Client: The target is a cyclophilin TM1367-like domain-containing protein from Chloroflexota: MTTIRIQIDEIEIYGTLDDSDTANAVVSVFPFSSSFNTWGDEIYFPIPIELDITNGQEVVLEGDIAYWPPGNALCIFYGQTPASRDGEIRAASEVSVIGSIQGDIQVLKSVNKRATINIELS

My starting nanobody, numbered sequentially like the target, is: QVQLQESGGGLVQPGGSLRLSCAASGRTDGALSMSWFRQAPGKEREFVATAFWDGSDKFYADSVQGRFTVSRDNAKNTVYLQMNSLKPEDTAVYYCAIEDEDGSGGEYRYWGQGTQVTVSS

Predicted starting complex, target first:
Amino acid sequence: MTTIRIQIDEIEIYGTLDDSDTANAVVSVFPFSSSFNTWGDEIYFPIPIELDITNGQEVVLEGDIAYWPPGNALCIFYGQTPASRDGEIRAASEVSVIGSIQGDIQVLKSVNKRATINIELS
Amino acid sequence: QVQLQESGGGLVQPGGSLRLSCAASGRTDGALSMSWFRQAPGKEREFVATAFWDGSDKFYADSVQGRFTVSRDNAKNTVYLQMNSLKPEDTAVYYCAIEDEDGSGGEYRYWGQGTQVTVSS
Repeated sequence: MTTIRIQIDEIEIYGTLDDSDTANAVVSVFPFSSSFNTWGDEIYFPIPIELDITNGQEVVLEGDIAYWPPGNALCIFYGQTPASRDGEIRAASEVSVIGSIQGDIQVLKSVNKRATINIELS
Repeated sequence: QVQLQESGGGLVQPGGSLRLSCAASGRTDGALSMSWFRQAPGKEREFVATAFWDGSDKFYADSVQGRFTVSRDNAKNTVYLQMNSLKPEDTAVYYCAIEDEDGSGGEYRYWGQGTQVTVSS
């Protein structure tokens, strides 16, 4: 289990990643900085690894951190996406959930969408 | 202050094709993405596809993956939805909507009026 620090402008938030092979591969790219996209209440950005889907799921939980193979992307879910229905949080297609955000996920709803996301081991 | 206008709907036989357009006018400099939704009578509005203004990504609902293609023409502030291999279950009013940098996620402030697509068997 790995603790990460995520920073976007003045927002600082923490997460934990599990010990899956996917999570370990993702951790190997940190520290990492990127622009990011939002898609509803999801932040995502490509990372420099290419992995197959493992334990794929489309419906996720608030605060989930996941890897999305079609975009080679790391995703953070903090509410509904355009694909969501019936109060669920739904990814565009299957993702591998590898961790979760700790603390007040709602701060992510107010991020500057043109900022840089910075992630490092804490 | 963004206006959206869908066009290109119509009646088509199963297996046919249509191309929808969503033209944006007004202040689009805060727009991040444009999404297509559809709503059949008696059903909830459902997601179809997303195109990002910067050309970075495209997303599709599973029900349309491989059959629909979204594209954009930034010079015309227009996003297109090419719909191929149409099925009766694609019958719906199709709407476009913009997610902008000022909105909360999942809340679309600007919607078009919709264009009817009917796939008759």

Consultant: All structures and outcomes here are computed predictions, with no experimental confirmation.

Client: The nanobody's Phe59, in CDR2, packs against target Trp39, Tyr44 and Trp68, while Gly106 in CDR3 grazes target Gly40, Asp41 and Gln80. Is binding diminished in the F59Y+G106A variant?

Consultant: Yes, predicted binding is greatly diminished, and no reliable pose emerges. The added hydroxyl may suit that aromatic patch poorly, but either replacement could be responsible.

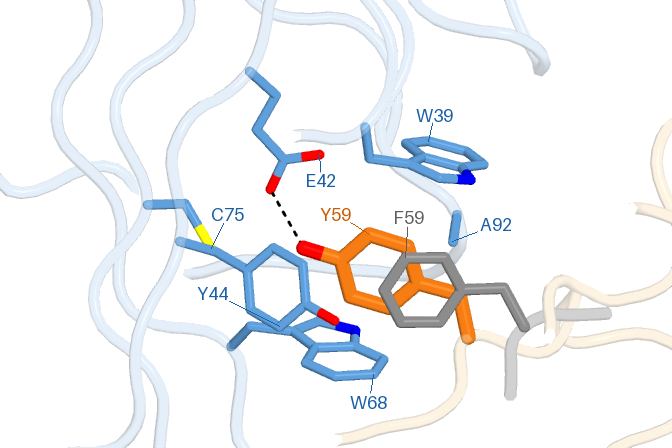
F59Y beside target Trp39, Tyr44 and Trp68, with the old side chain gray, the new one orange and target residues blue. Throughout, dashed lines are the polar contacts of just the one model drawn; the text follows the consensus of the predictions, so the two can differ.

Client: Give me a call on F59Y+G105L, which pairs that tyrosine with a change at CDR3's Gly105, whose backbone hydrogen-bonds to target Asp41.

Consultant: Cut; predicted binding worsens sharply, again without a dependable pose. Suspicion falls on the shared tyrosine, though both variants also lose a flexible glycine.

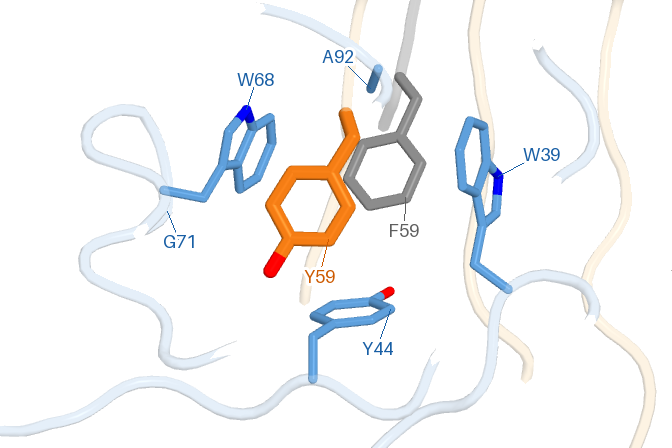
F59Y with target Trp39, Tyr44 and Trp68.

Client: Phe52 in CDR2 lies against target Asn37, Thr38, Trp39 and Tyr44. Does F52W bind less or more avidly than the baseline, our best design so far?

Consultant: Less avidly, by prediction, and its placement is uncertain. The larger ring probably doesn't fit.

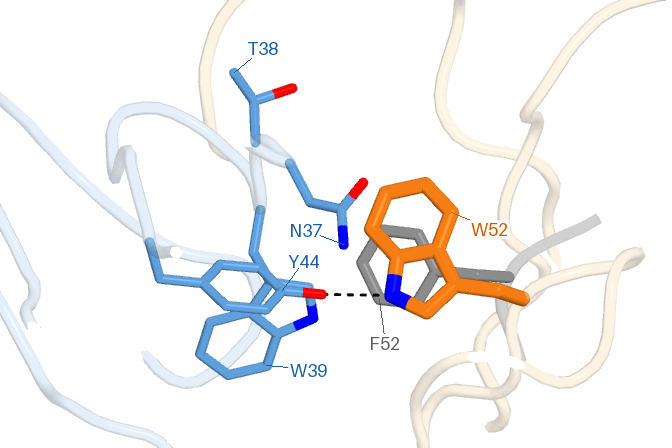
F52W with target Asn37, Thr38, Trp39 and Tyr44.

Client: Asp57 in CDR2 hydrogen-bonds to target Asn37 and Tyr44 and packs against the latter; Tyr108 in CDR3 rests on target Pro82. Before I order D57Y+Y108T, does it hurt binding?

Consultant: Yes, predicted binding suffers badly, with no trustworthy pose. Losing either the carboxylate or the ring on the proline could explain it.

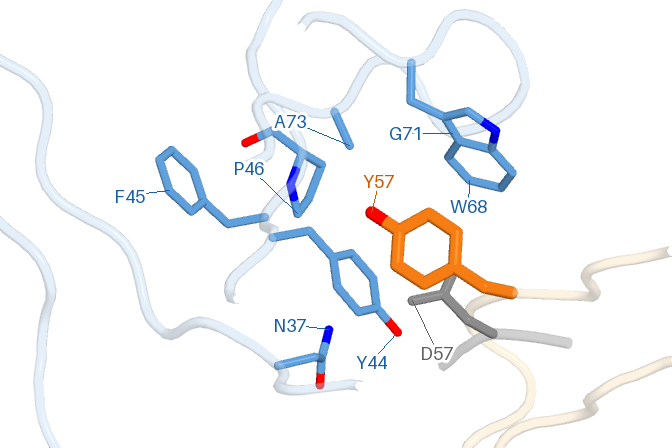
D57Y near target Asn37, Tyr44 and Trp68.

Client: Thr50 in CDR2 packs against target Trp39 and hydrogen-bonds to it. Would T50N+D57Q, which also replaces that aspartate, leave binding unaffected?

Consultant: No, predicted binding drops steeply, and the pose is unresolved. Both amides can hydrogen-bond, but perhaps not with the required geometry.

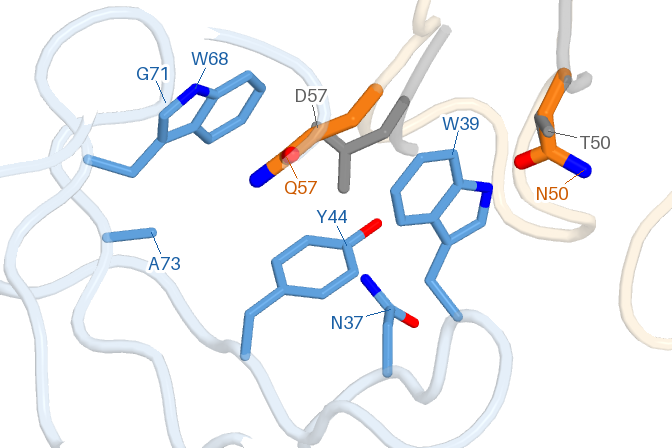
T50N+D57Q laid onto the baseline pose, near target Asn37, Trp39 and Tyr44.

Client: Asp54 in CDR2 brushes target Asn37. Glu99 in CDR3 hydrogen-bonds to target Thr38 and the Gly40 backbone, and forms a salt bridge with Lys113. Is binding diminished in D54G+E99R?

Consultant: Yes, in the model. Gly54 has no stable contact, Arg99 merely grazes target Gly40, and contacts elsewhere with target Pro82, Tyr44 and Lys113 are lost. A positive charge near that lysine is a plausible cause, though not isolated.

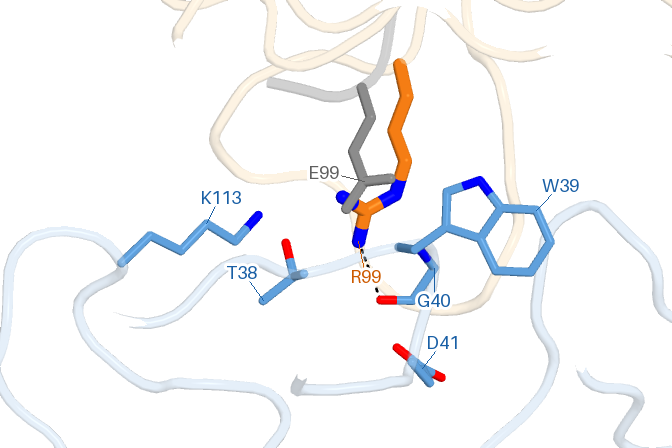
E99R with target Thr38, Gly40 and Lys113.

Client: Keep, cut or indifferent on G30Y+S56T? Gly30 in CDR1 has no lasting target contact, and Ser56 in CDR2 skims target Asn37.

Consultant: Cut; predicted binding worsens. Neither new residue holds on to the target, and CDR3 loses its Glu101 salt bridge to target Arg114 and its Gly103 backbone bond to target Lys113. The loops may have rearranged.

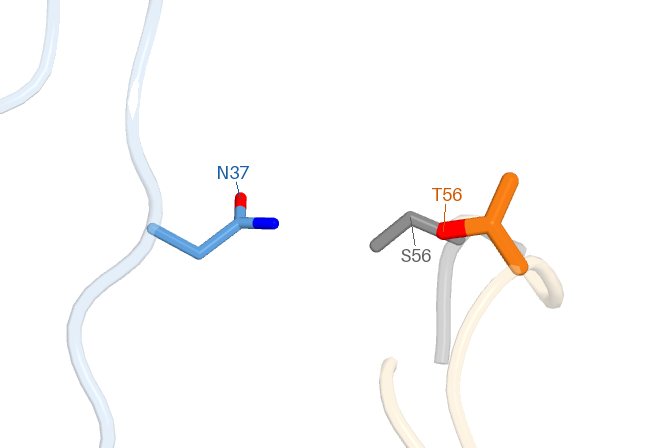
S56T near target Asn37.

Client: Asp29 in CDR1 just reaches target Arg114. Does D29G bind less or more avidly?

Consultant: About equally avidly, as predicted, so the baseline stands. The marginal contact disappears and apparently contributed little.

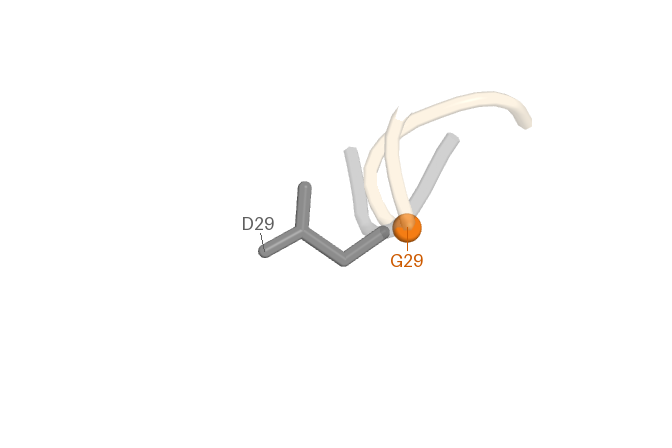
D29G, with no target residue close enough to draw.

Client: F52L+S56R replaces the ring against target Trp39 and Tyr44, and the serine near target Asn37. Does it hurt binding?

Consultant: Yes, predicted binding suffers, and no convincing pose forms. With tryptophan also disfavored, position 52 may need phenylalanine's shape, although the arginine could be to blame.

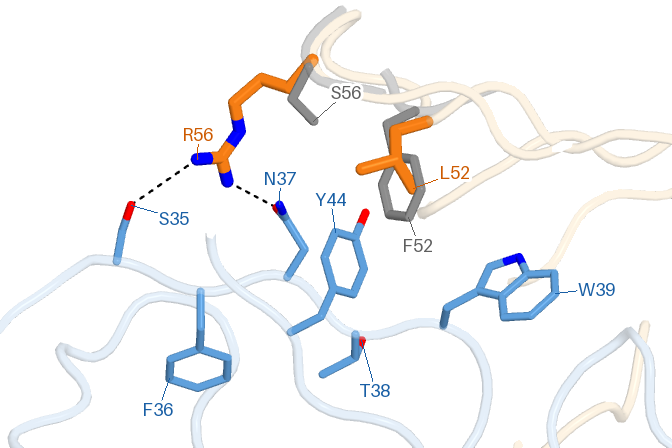
F52L+S56R near target Asn37, Trp39 and Tyr44.

Client: Gly55 in CDR2 makes no persistent target contact. Is it true that G55T would leave binding unaffected?

Consultant: No, predicted binding rises, and this becomes the baseline. Thr55 lightly touches target Asn37, while Asp57 loses its hydrogen bond to that residue. These contacts don't explain the gain.

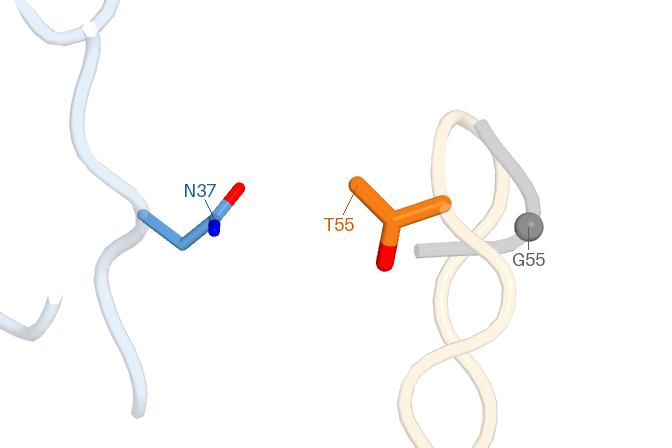
G55T near target Asn37.

Client: In this baseline, Leu32 in CDR1 grazes target Thr38, Lys113 and Arg114, and Glu99 hydrogen-bonds to the target's Gly40 backbone. Is binding diminished in L32E+E99L?

Consultant: No, predicted binding is enhanced, and both replacements join the baseline. Glu32 hydrogen-bonds to target Thr38 and the Trp39 and Gly40 backbones, packs on Trp39 and forms a salt bridge with Lys113. Leu99 packs against target Pro82. Position 32 seems to take over the acid's original job, freeing 99 for nonpolar packing, though neither can be credited alone.

The pose also shifts. In the framework, Glu44 gains a salt bridge to target Arg85, Phe47 trades target Pro82 for Ala92, and Asp62 meets target Ser93. CDR3's Glu101 and Gly103 lose their bonds to target Arg114 and Lys113.

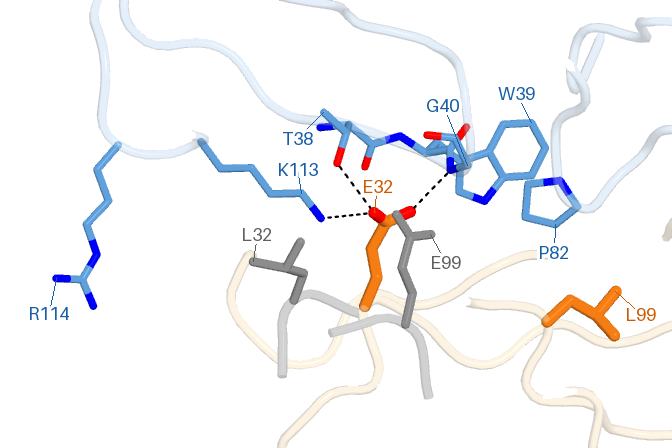
L32E+E99L with target Thr38, Trp39, Gly40, Pro82 and Lys113.

Client: Ser35 in CDR1 is only just in reach of target Pro82. What's your call on S35R?

Consultant: Cut; predicted binding is far worse, with no credible pose. There is probably no room for a long, charged side chain.

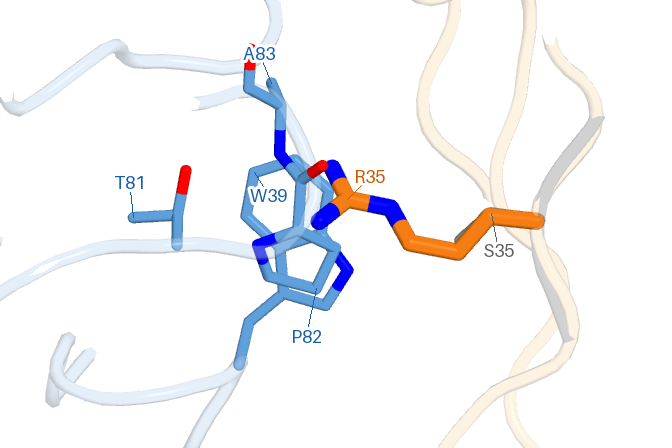
S35R laid onto the baseline pose, near target Trp39, Pro82 and Ala83.

Client: Phe59 now packs against target Ala92 as well as Trp39, Tyr44 and Trp68. Does F59V bind less or more avidly?

Consultant: Much less avidly, the model says. Val59 retains only Trp39, presumably being too short to span the patch. Glu32 loses its hold on target Gly40 and its packing on Trp39, and Glu44 loses its salt bridge. New packing on target Pro82 and Lys113 doesn't compensate.

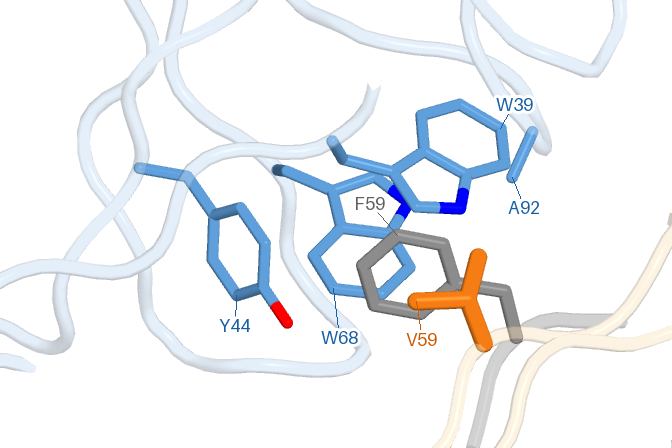
F59V with target Trp39, Tyr44, Trp68 and Ala92.

Client: Thr55 sits lightly against target Asn37. Before T55E goes on the order sheet, does it hurt binding?

Consultant: Yes, predicted binding suffers severely. Glu55 finds no steady partner, and Glu32 loses its bond to target Thr38, although Tyr108 regains target Pro82. Threonine may favor a loop shape that neither glycine nor glutamate supports as well.

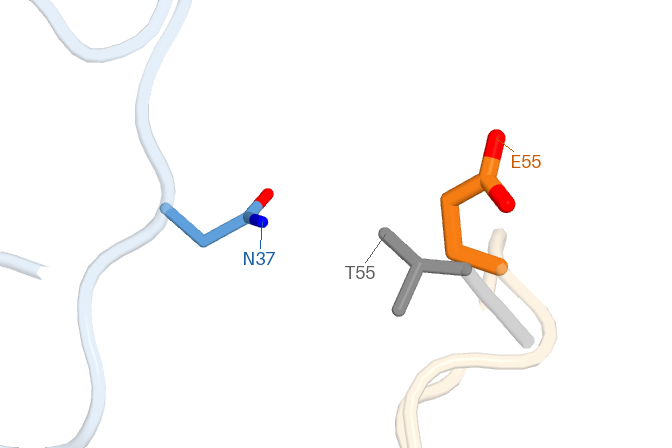
T55E near target Asn37.

Client: Would F59L, replacing the ring that spans target Trp39, Tyr44, Trp68 and Ala92, leave binding unaffected?

Consultant: No, predicted binding drops, though less than with valine. Leu59 keeps all but Tyr44, suggesting that nonpolar bulk helps but a flat ring covers the patch best.

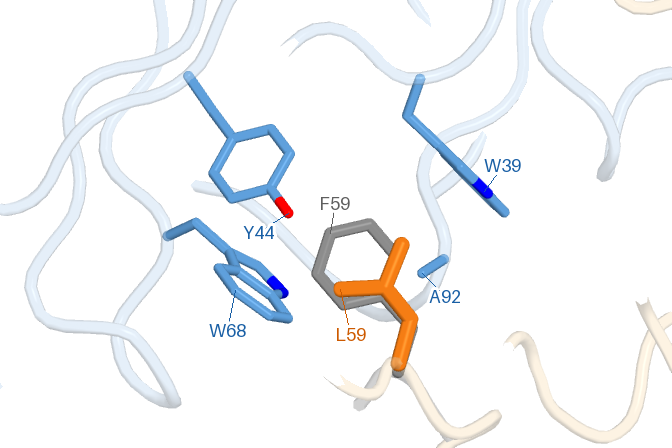
F59L with target Trp39, Tyr44, Trp68 and Ala92.

Client: Ser33 in CDR1 brushes target Trp39. Is binding diminished in S33I?

Consultant: Yes, greatly, according to the prediction. Ile33 makes no stable contact, and while Tyr108 picks up target Pro82, Glu32 loses its bonds to target Thr38 and Gly40 and its packing on Trp39. The branched side chain probably displaces its neighbor.

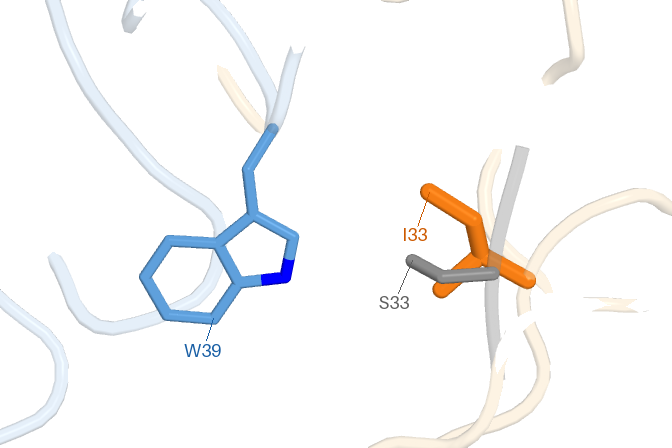
S33I near target Trp39.

Client: Asp57 still hydrogen-bonds to target Tyr44 and packs against it. Keep, cut or indifferent on D57Y alone?

Consultant: Cut; predicted binding falls sharply, and no reliable pose remains. Here the tyrosine alone does the damage. Together with the glutamine variant, that suggests a short acid fits best.

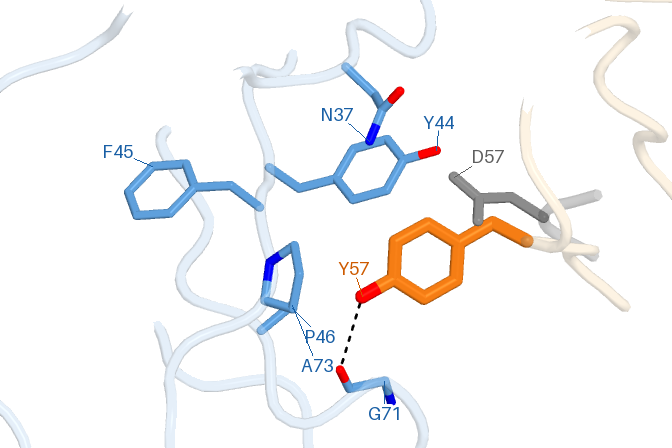
D57Y near target Asn37, Tyr44 and Pro46.

Client: Which design is best overall, and what does this target want?

Consultant: The best carries L32E+G55T+E99L: QVQLQESGGGLVQPGGSLRLSCAASGRTDGAESMSWFRQAPGKEREFVATAFWDTSDKFYADSVQGRFTVSRDNAKNTVYLQMNSLKPEDTAVYYCAILDEDGSGGEYRYWGQGTQVTVSS

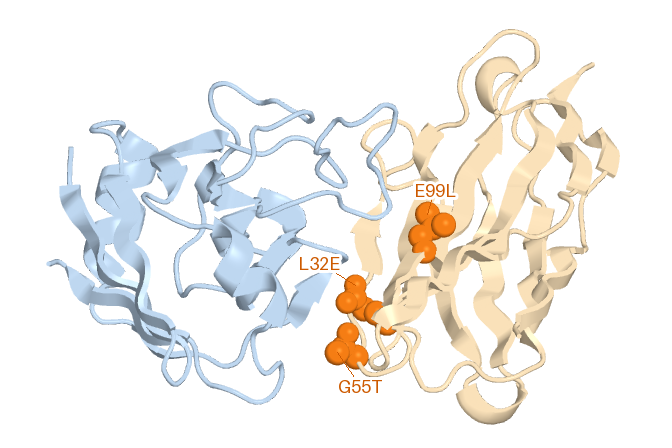
The whole final complex, with the target pale blue, the nanobody pale orange and the changed side chains as orange spheres.

Consultant: Its predicted binding is far better than the start's, with moderate confidence in the interface.

The predictions favor covering target Trp39 with the nanobody's Phe47, Thr50, Phe52 and Phe59, the last two also reaching target Tyr44. They favor Asp57 bonded to that tyrosine, threonine at 55, and an acid at 32 facing target Thr38, Gly40 and Lys113, combined with leucine at 99 on target Pro82. Framework Glu44 pairs with target Arg85, though it and Asp62 also lie near target acids.

They argue against shrinking Phe59, enlarging Phe52, putting tyrosine at 57 or glutamate at 55, and crowding the small serines at 33 and 35. From paired replacements only, they also caution against tyrosine at 59 and arginine at 99.